The target was the Mu-like prophage protein gp16 from Hyphomicrobiales.

Target sequence: MSHPAMLAKIHIAKKELGLQDAEYRALLQRVGKVASAKDLSEKAAIAVIDEFKRLGWQPRESTRPPAERAETRKIYALWGALHAGPLDRDALRAWVLGRFQVAAPEFLKPLQAREAIEQLKAWQKRLLAERSPR

Starting binder: SVRVPVDEEDLELFAEFIVLVGEYEDFLASREEYSPEEAAEFLKNFAETAREIFRRMGERYGGFSLEELRELRRQLMERLRNL

Predicted structure:
């Protein structure tokens, strides 16, 4: 059974990454080979924690400031402009995960966030050019 | 009677506290690997984090009796184990 501190880290990481329960359970099965965190061996718990770090989790030992909120808001605004209707946060998170290997826009490093903004702006420009009236 | 309302914010604060203690234990176990400057920086960051956690605990639990605190800890440990 894993040490309580590792269980606490896993809980914190799941929360800070914003993982839904299904995503979390899939990660436990894929990386930890278990259905529940209480069944993780110490080595498997380390592997799960390392995977959280790969997804963008930053342990709190650091005094590193959080990602800039203005850039995160801009990403959500650009995504909404590209897609008519209600903001589809799951699709945006999938797009960010696929391109930047992080779980959500909130976890992008400042340079990655600026790159994401430029990609979304380029996408919007292409769509507007294709839809321009004659 | 002992009151035991526990919500997600309580679990989050408890988890932060448990991690803080674990990080200090890890520091002590690997103390020989730290230069004096690295150790001082760790202890400064630890103290800042600990002060904030204890401030939040005081804000939420400052009026609790010892029996209420004991029950709170028991419930939070149970929930942490059942992630």

All structures and binding effects described here were computed, not measured.

The first candidate carried K44R, in helix 2 of the binder. The starting design had no reliable placement on the target, so K44 had no assignable contacts. With this mutation, the predicted interaction was undisturbed. Arginine kept the positive charge, the placement remained uncertain, and the starting design stayed on as the parent.

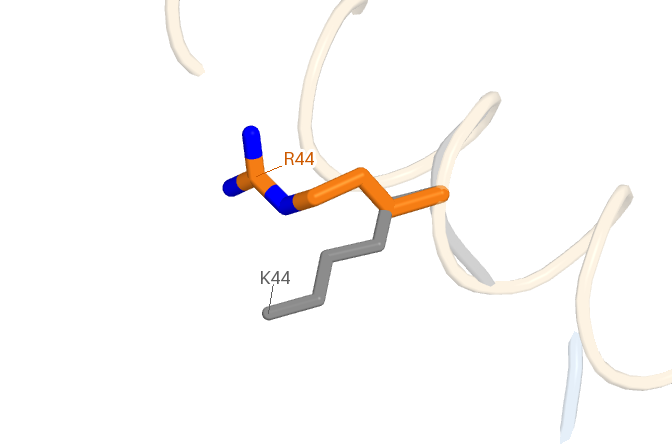
K44R, with the old side chain in gray and the new in orange; target residues, blue in the close-ups, are too distant to be drawn here. Each close-up shows one of several predicted models, with close polar atoms joined by dashes; a bond that most other predictions lack is treated as absent in the text.

E25W+L83S changed helix 1 and the binder's C-terminal residue, neither with known partners. With both mutations made, the binder was predicted to bind about equally well. It still had no dependable pose, and the pair was dropped.

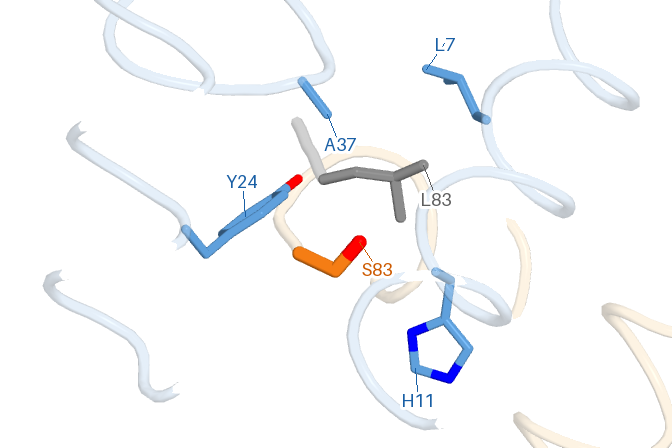
L83S, with target L7, H11, Y24 and A37.

L11H+L80M replaced leucines in helices 1 and 3, again with no defined contacts. For this variant, the prediction was weaker binding. Without a trustworthy pose, the contacts offered no explanation, and the parent was kept.

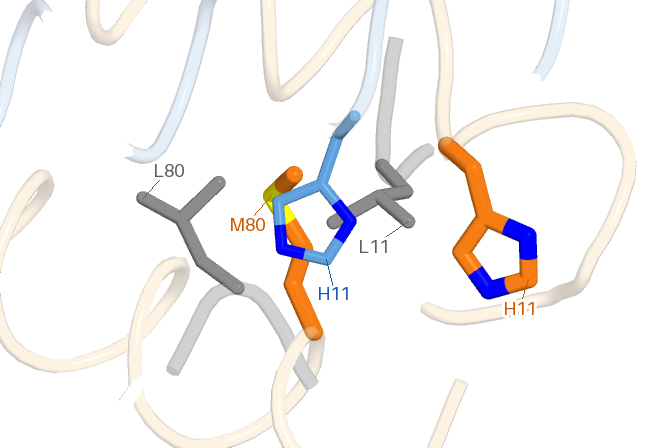
L11H+L80M, with target H11.

N82I+L83Y altered the binder's last two residues, whose partners were also unresolved. According to the prediction, it made the binder no better or worse at holding the target. The bulkier tail produced no clear docking mode and was not retained.

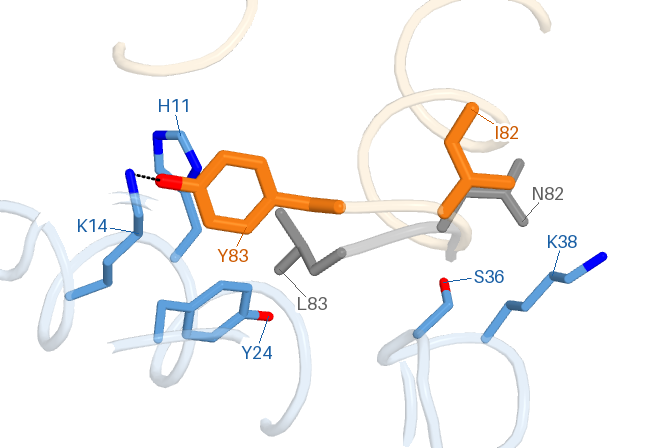
N82I+L83Y, with target H11, K14, Y24, S36 and K38.

E25T shortened and neutralized a helix 1 glutamate with no established contacts. The computed verdict was essentially unchanged binding, and the parent stood. Neither threonine here nor tryptophan earlier settled the binder onto the target.

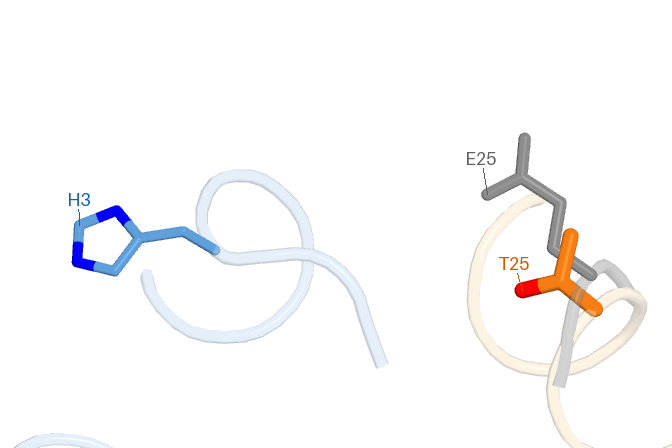
E25T, with target H3.

E8D+L80K shortened an acid in helix 1 and put a charge into helix 3, at positions with no assignable partners. Due to the pair, the predicted interaction was undermined, and it was discarded. The placement was too uncertain to show why.

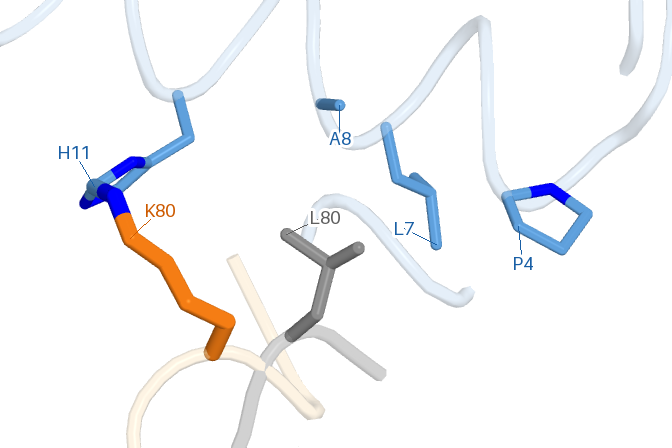
L80K, with target P4, L7, A8 and H11.

E23D removed a methylene from another helix 1 glutamate whose contacts were unknown. With this change made, the binder was expected to bind about as well as before. No reliable pose emerged, and E23 stayed.

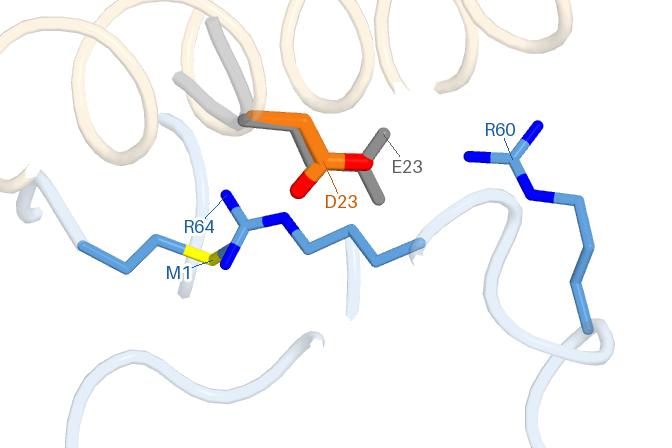
E23D, with target M1, R60 and R64.

L83I swapped the terminal leucine, still without defined contacts, for its isomer. This variant was predicted to bind better, and it became the parent. The binder now had a credible pose, with I83 nestled against target L7, I10, H11 and A37 and its backbone hydrogen-bonded to target Y24 and R25. Isoleucine branches closer to the backbone than leucine does, and that shape probably suited this largely hydrophobic patch.

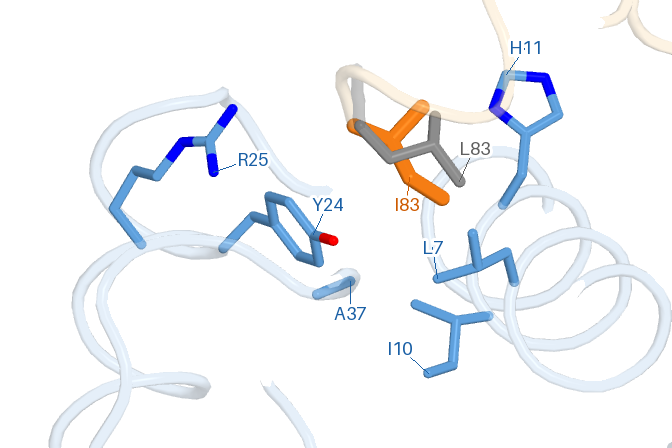
L83I, with target L7, I10, H11, Y24, R25 and A37.

D26G+L80I changed D26 in helix 1, which lay against target M1, and L80 in helix 3, which rested on target L7 and A8. According to the prediction, the pair made the binder worse at holding the target, so it was dropped. The pose became uncertain again. Glycine could have cost both a contact and helix stability, or isoleucine could have fitted poorly at position 80, but the effects could not be separated.

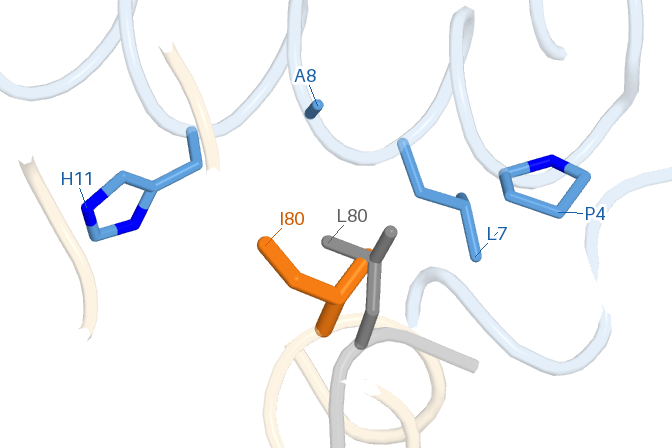
L80I, with target P4, L7, A8 and H11.

E12D shortened a helix 1 glutamate that only grazed target H11 and K15. The computed verdict was improved binding, and the mutation was carried forward. The pose shifted, and D12 hydrogen-bonded to target H11 while packing against target K15 and forming a salt bridge with it. Since the charge was unchanged, the gain probably came from geometry, with the shorter side chain holding its carboxylate where both partners could reach it.

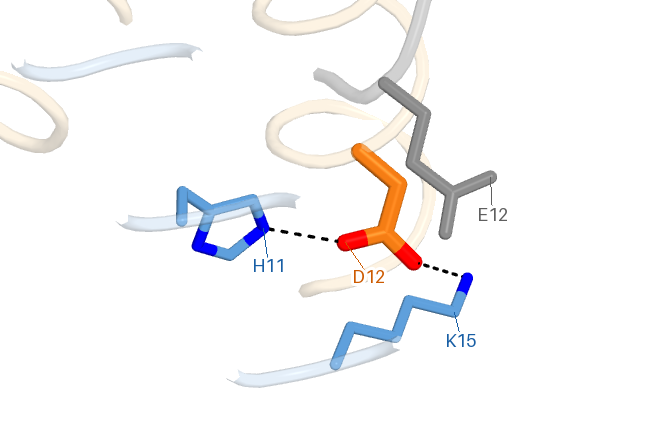
E12D, with target H11 and K15.

A15Y put an aromatic ring one turn further along helix 1, where alanine sat against target A8 and I12. Due to this mutation, the predicted interaction was severely undermined. The binder lost its defined placement, most likely because a space that accommodated a methyl group had no room for tyrosine. Alanine stayed.

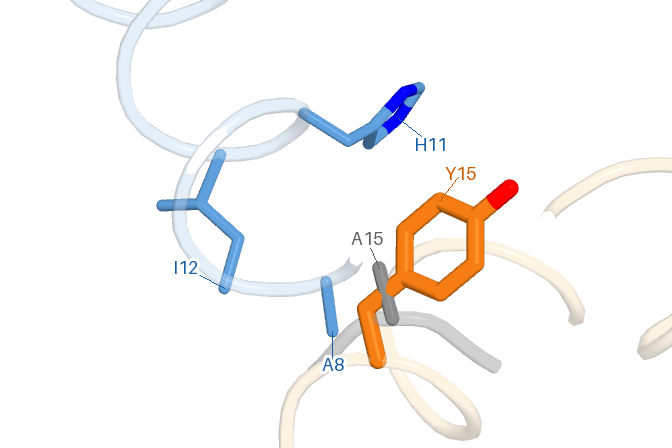
A15Y, with target A8, H11 and I12.

I83L restored the original terminal residue, replacing the isoleucine that touched target L7, I10, H11 and A37 and bonded through its backbone to target Y24 and R25. With the reversion made, the binder was predicted to bind worse. Leucine packed against target H11 and Y24 and kept only the backbone bond to R25. Elsewhere, binder V19, E38 and L80 picked up target T63, R73 and H11, respectively, apparently without compensating. This supported the idea that isoleucine fitted the patch more fully, and it was retained.

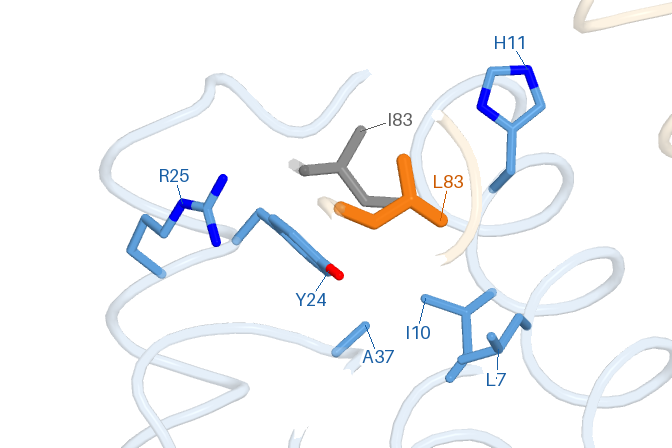
I83L, with target L7, I10, H11, Y24, R25 and A37.

E16Y+S30N changed two helix 1 residues: binder E16 brushed target I12, and S30 had no consistent partner. This variant was predicted to bind about the same, and the parent stood. In a shifted pose, Y16 lay on target I12 and hydrogen-bonded to the target's own E16, binder M77 reached target P4, and N30 remained unengaged. The contacts did not explain why these additions brought no net gain.

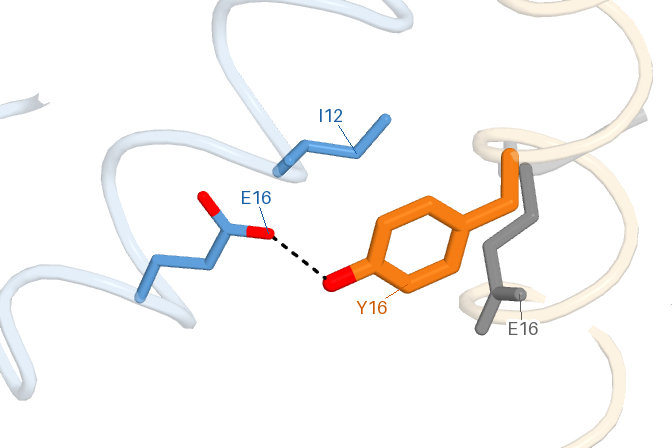
Binder mutation E16Y, with target I12 and E16.

E32N+E38D altered E32 at the end of helix 1, which had no persistent contact, and E38 in helix 2, which skimmed target P66 and A67. According to the prediction, it left the binder no better or worse at holding the target. N32 brushed target L111, while D38 packed against target P110 and formed a salt bridge with target R114. Binder E8 also gained a salt bridge to target K15, and binder E33 and Y34 met target L111 and P110. Exposed salt bridges often barely repay the cost of shedding water, which may have applied here. Neither mutation was kept.

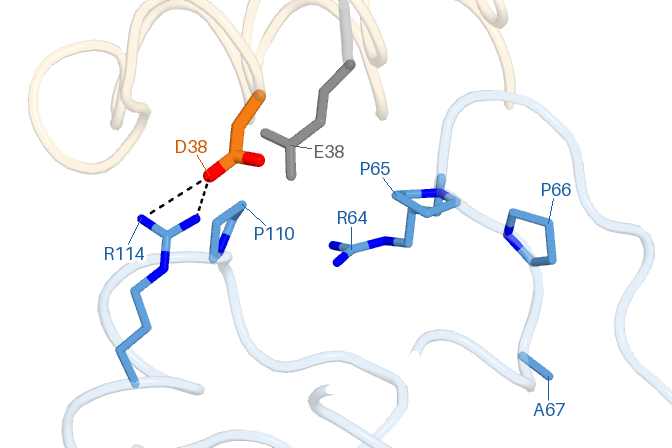
E38D, with target R64, P65, P66, A67, P110 and R114.

E33N+F42N placed asparagines at the end of helix 1 and within helix 2, where neither old residue touched the target consistently. The computed verdict was greatly improved binding, and this candidate became the parent. N33 lay against target P66, while N42 packed against target T63 and hydrogen-bonded to the backbone of target R64. Binder E23 and Y34 also gained packing with target E61 and P65. Small neutral amides plausibly let this target loop approach and offered its exposed backbone a partner, although neither mutation was tested alone.

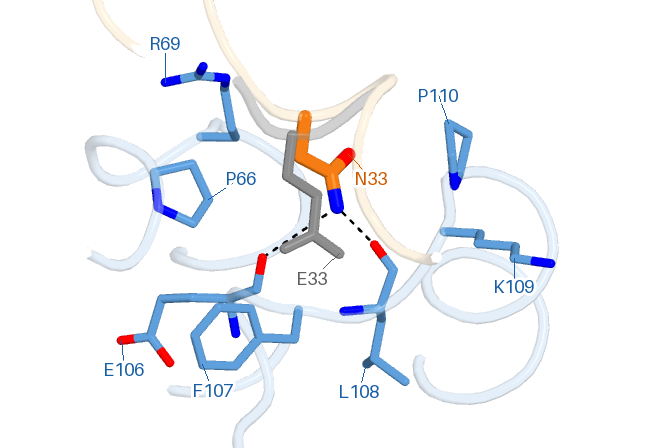
E33N, with target P66, R69, E106, F107, L108, K109 and P110.

N45L+F46H changed adjacent helix 2 residues, both in glancing contact with target S62. Due to the pair, the predicted interaction was reinforced, and both were carried forward. L45 packed against target S62 and R64, and H46 made a backbone-to-backbone hydrogen bond with S62. Leucine may have given the loop a broader surface to rest on. Any help from histidine was probably indirect, since its side chain did not make that bond, and the credit could not be divided.

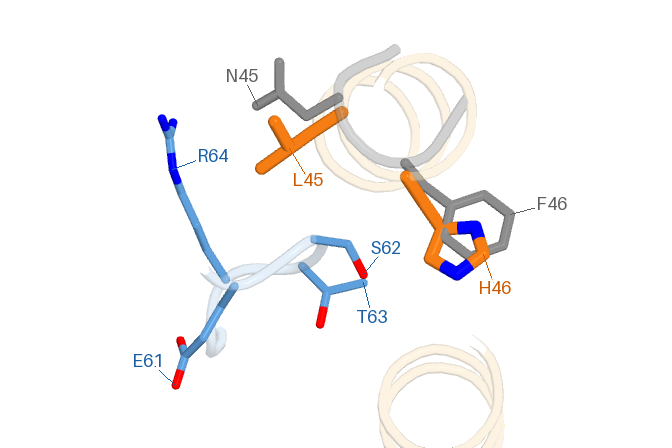
N45L+F46H, with target E61, S62, T63 and R64.

E8D+N42E altered E8, which lightly touched target H11 and K15, and N42, which engaged target T63 and the backbone of R64. With these mutations made, the binder was predicted to bind far worse, and they were rejected. Neither new residue held a steady contact, the pose shifted, and binder E23 lost its hold on target E61 and S62. Glutamate is longer than asparagine, is charged, and lacks its side-chain hydrogen-bond donor, so it may have dislodged the loop. E8D could also have contributed, having appeared in an earlier losing pair.

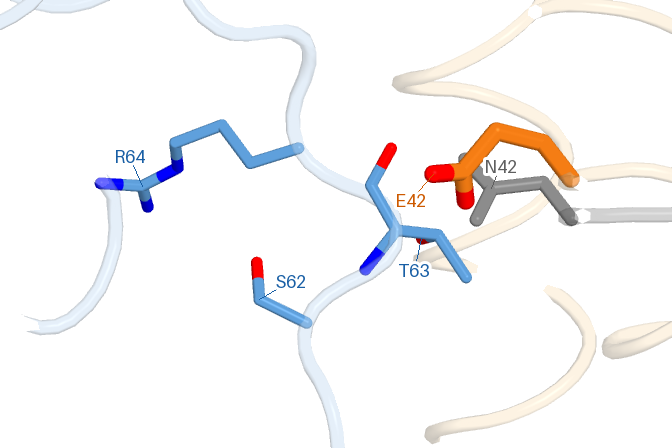
N42E, with target S62, T63 and R64.

E23Q+F27D changed two helix 1 residues: E23 packed against target E61 and hydrogen-bonded to both the side chain and backbone of target S62, while F27 grazed target T63. This variant was predicted to bind far worse, and the parent stood. Q23 kept only a hydrogen bond to S62, and D27 had no stable partner. Binder D26 lost target M1, and binder Y34 lost its bond to the backbone of target R64. New contacts from binder Y34, E38 and N82 to target A70, R73 and K38 apparently did not compensate. Losing the carboxylate at position 23 or replacing a hydrophobic ring with a charge at 27 could each have disturbed the seating of the loop.

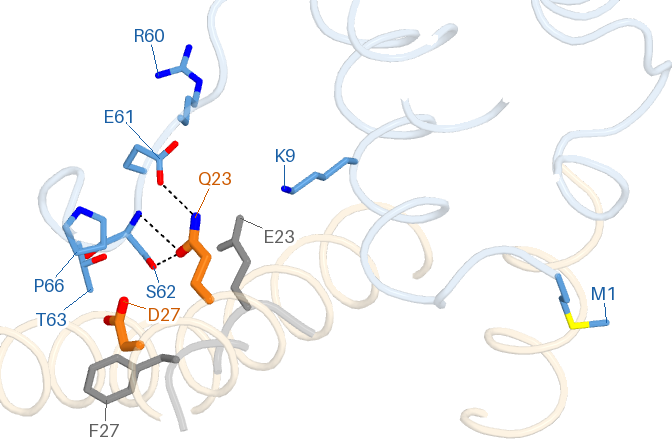
E23Q+F27D, with target M1, K9, R60, E61, S62, T63 and P66.

The best design overall carried E12D+E33N+F42N+N45L+F46H+L83I. It had a confidently modelled interface and was predicted to bind far better than the start.

Final binder: SVRVPVDEEDLDLFAEFIVLVGEYEDFLASRENYSPEEAAENLKLHAETAREIFRRMGERYGGFSLEELRELRRQLMERLRNI

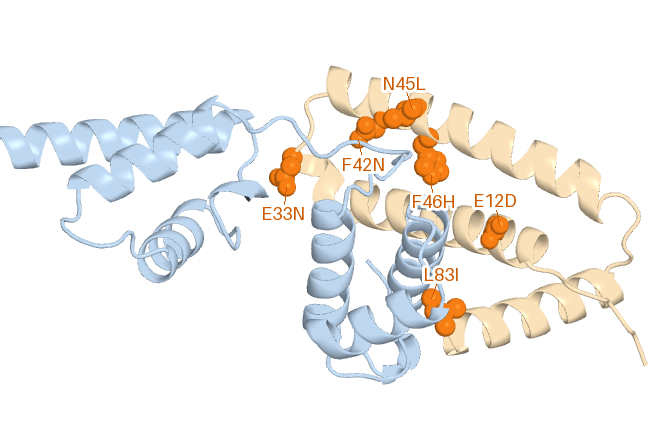
The final complex, with the target in pale blue, the binder in pale orange, and side chains that differ from the start as orange spheres.

The predictions favored a binder that engaged both the target's N-terminal helical region and its loop from E61 to A67. Against the helical region, they favored closely fitted nonpolar side chains: isoleucine over leucine at binder position 83, and a small alanine at 15, supported by binder L11, I18, V19 and L80. A short acid at position 12 suited target H11 and K15, while binder D26 held target M1.

Along the target loop, they favored hydrogen bonds, many to its backbone, from binder E23, Y34, E38, N42 and H46, with packing from N33, L45 and T49. Binder N33 also reached target E106 and F107 in the final model. The preferences for asparagines at 33 and 42, and for leucine and histidine at 45 and 46, rested on paired mutations.

The clearest things to avoid were a bulky ring at binder position 15 and a return to leucine at 83. The predictions also argued against an acid at 27 or 42 and against giving up E23, D26 or L80, although those losses always involved a second mutation. Extra contacts alone did not ensure better predicted binding, whereas small changes in side-chain length or branching at positions 12 and 83 were enough to improve it.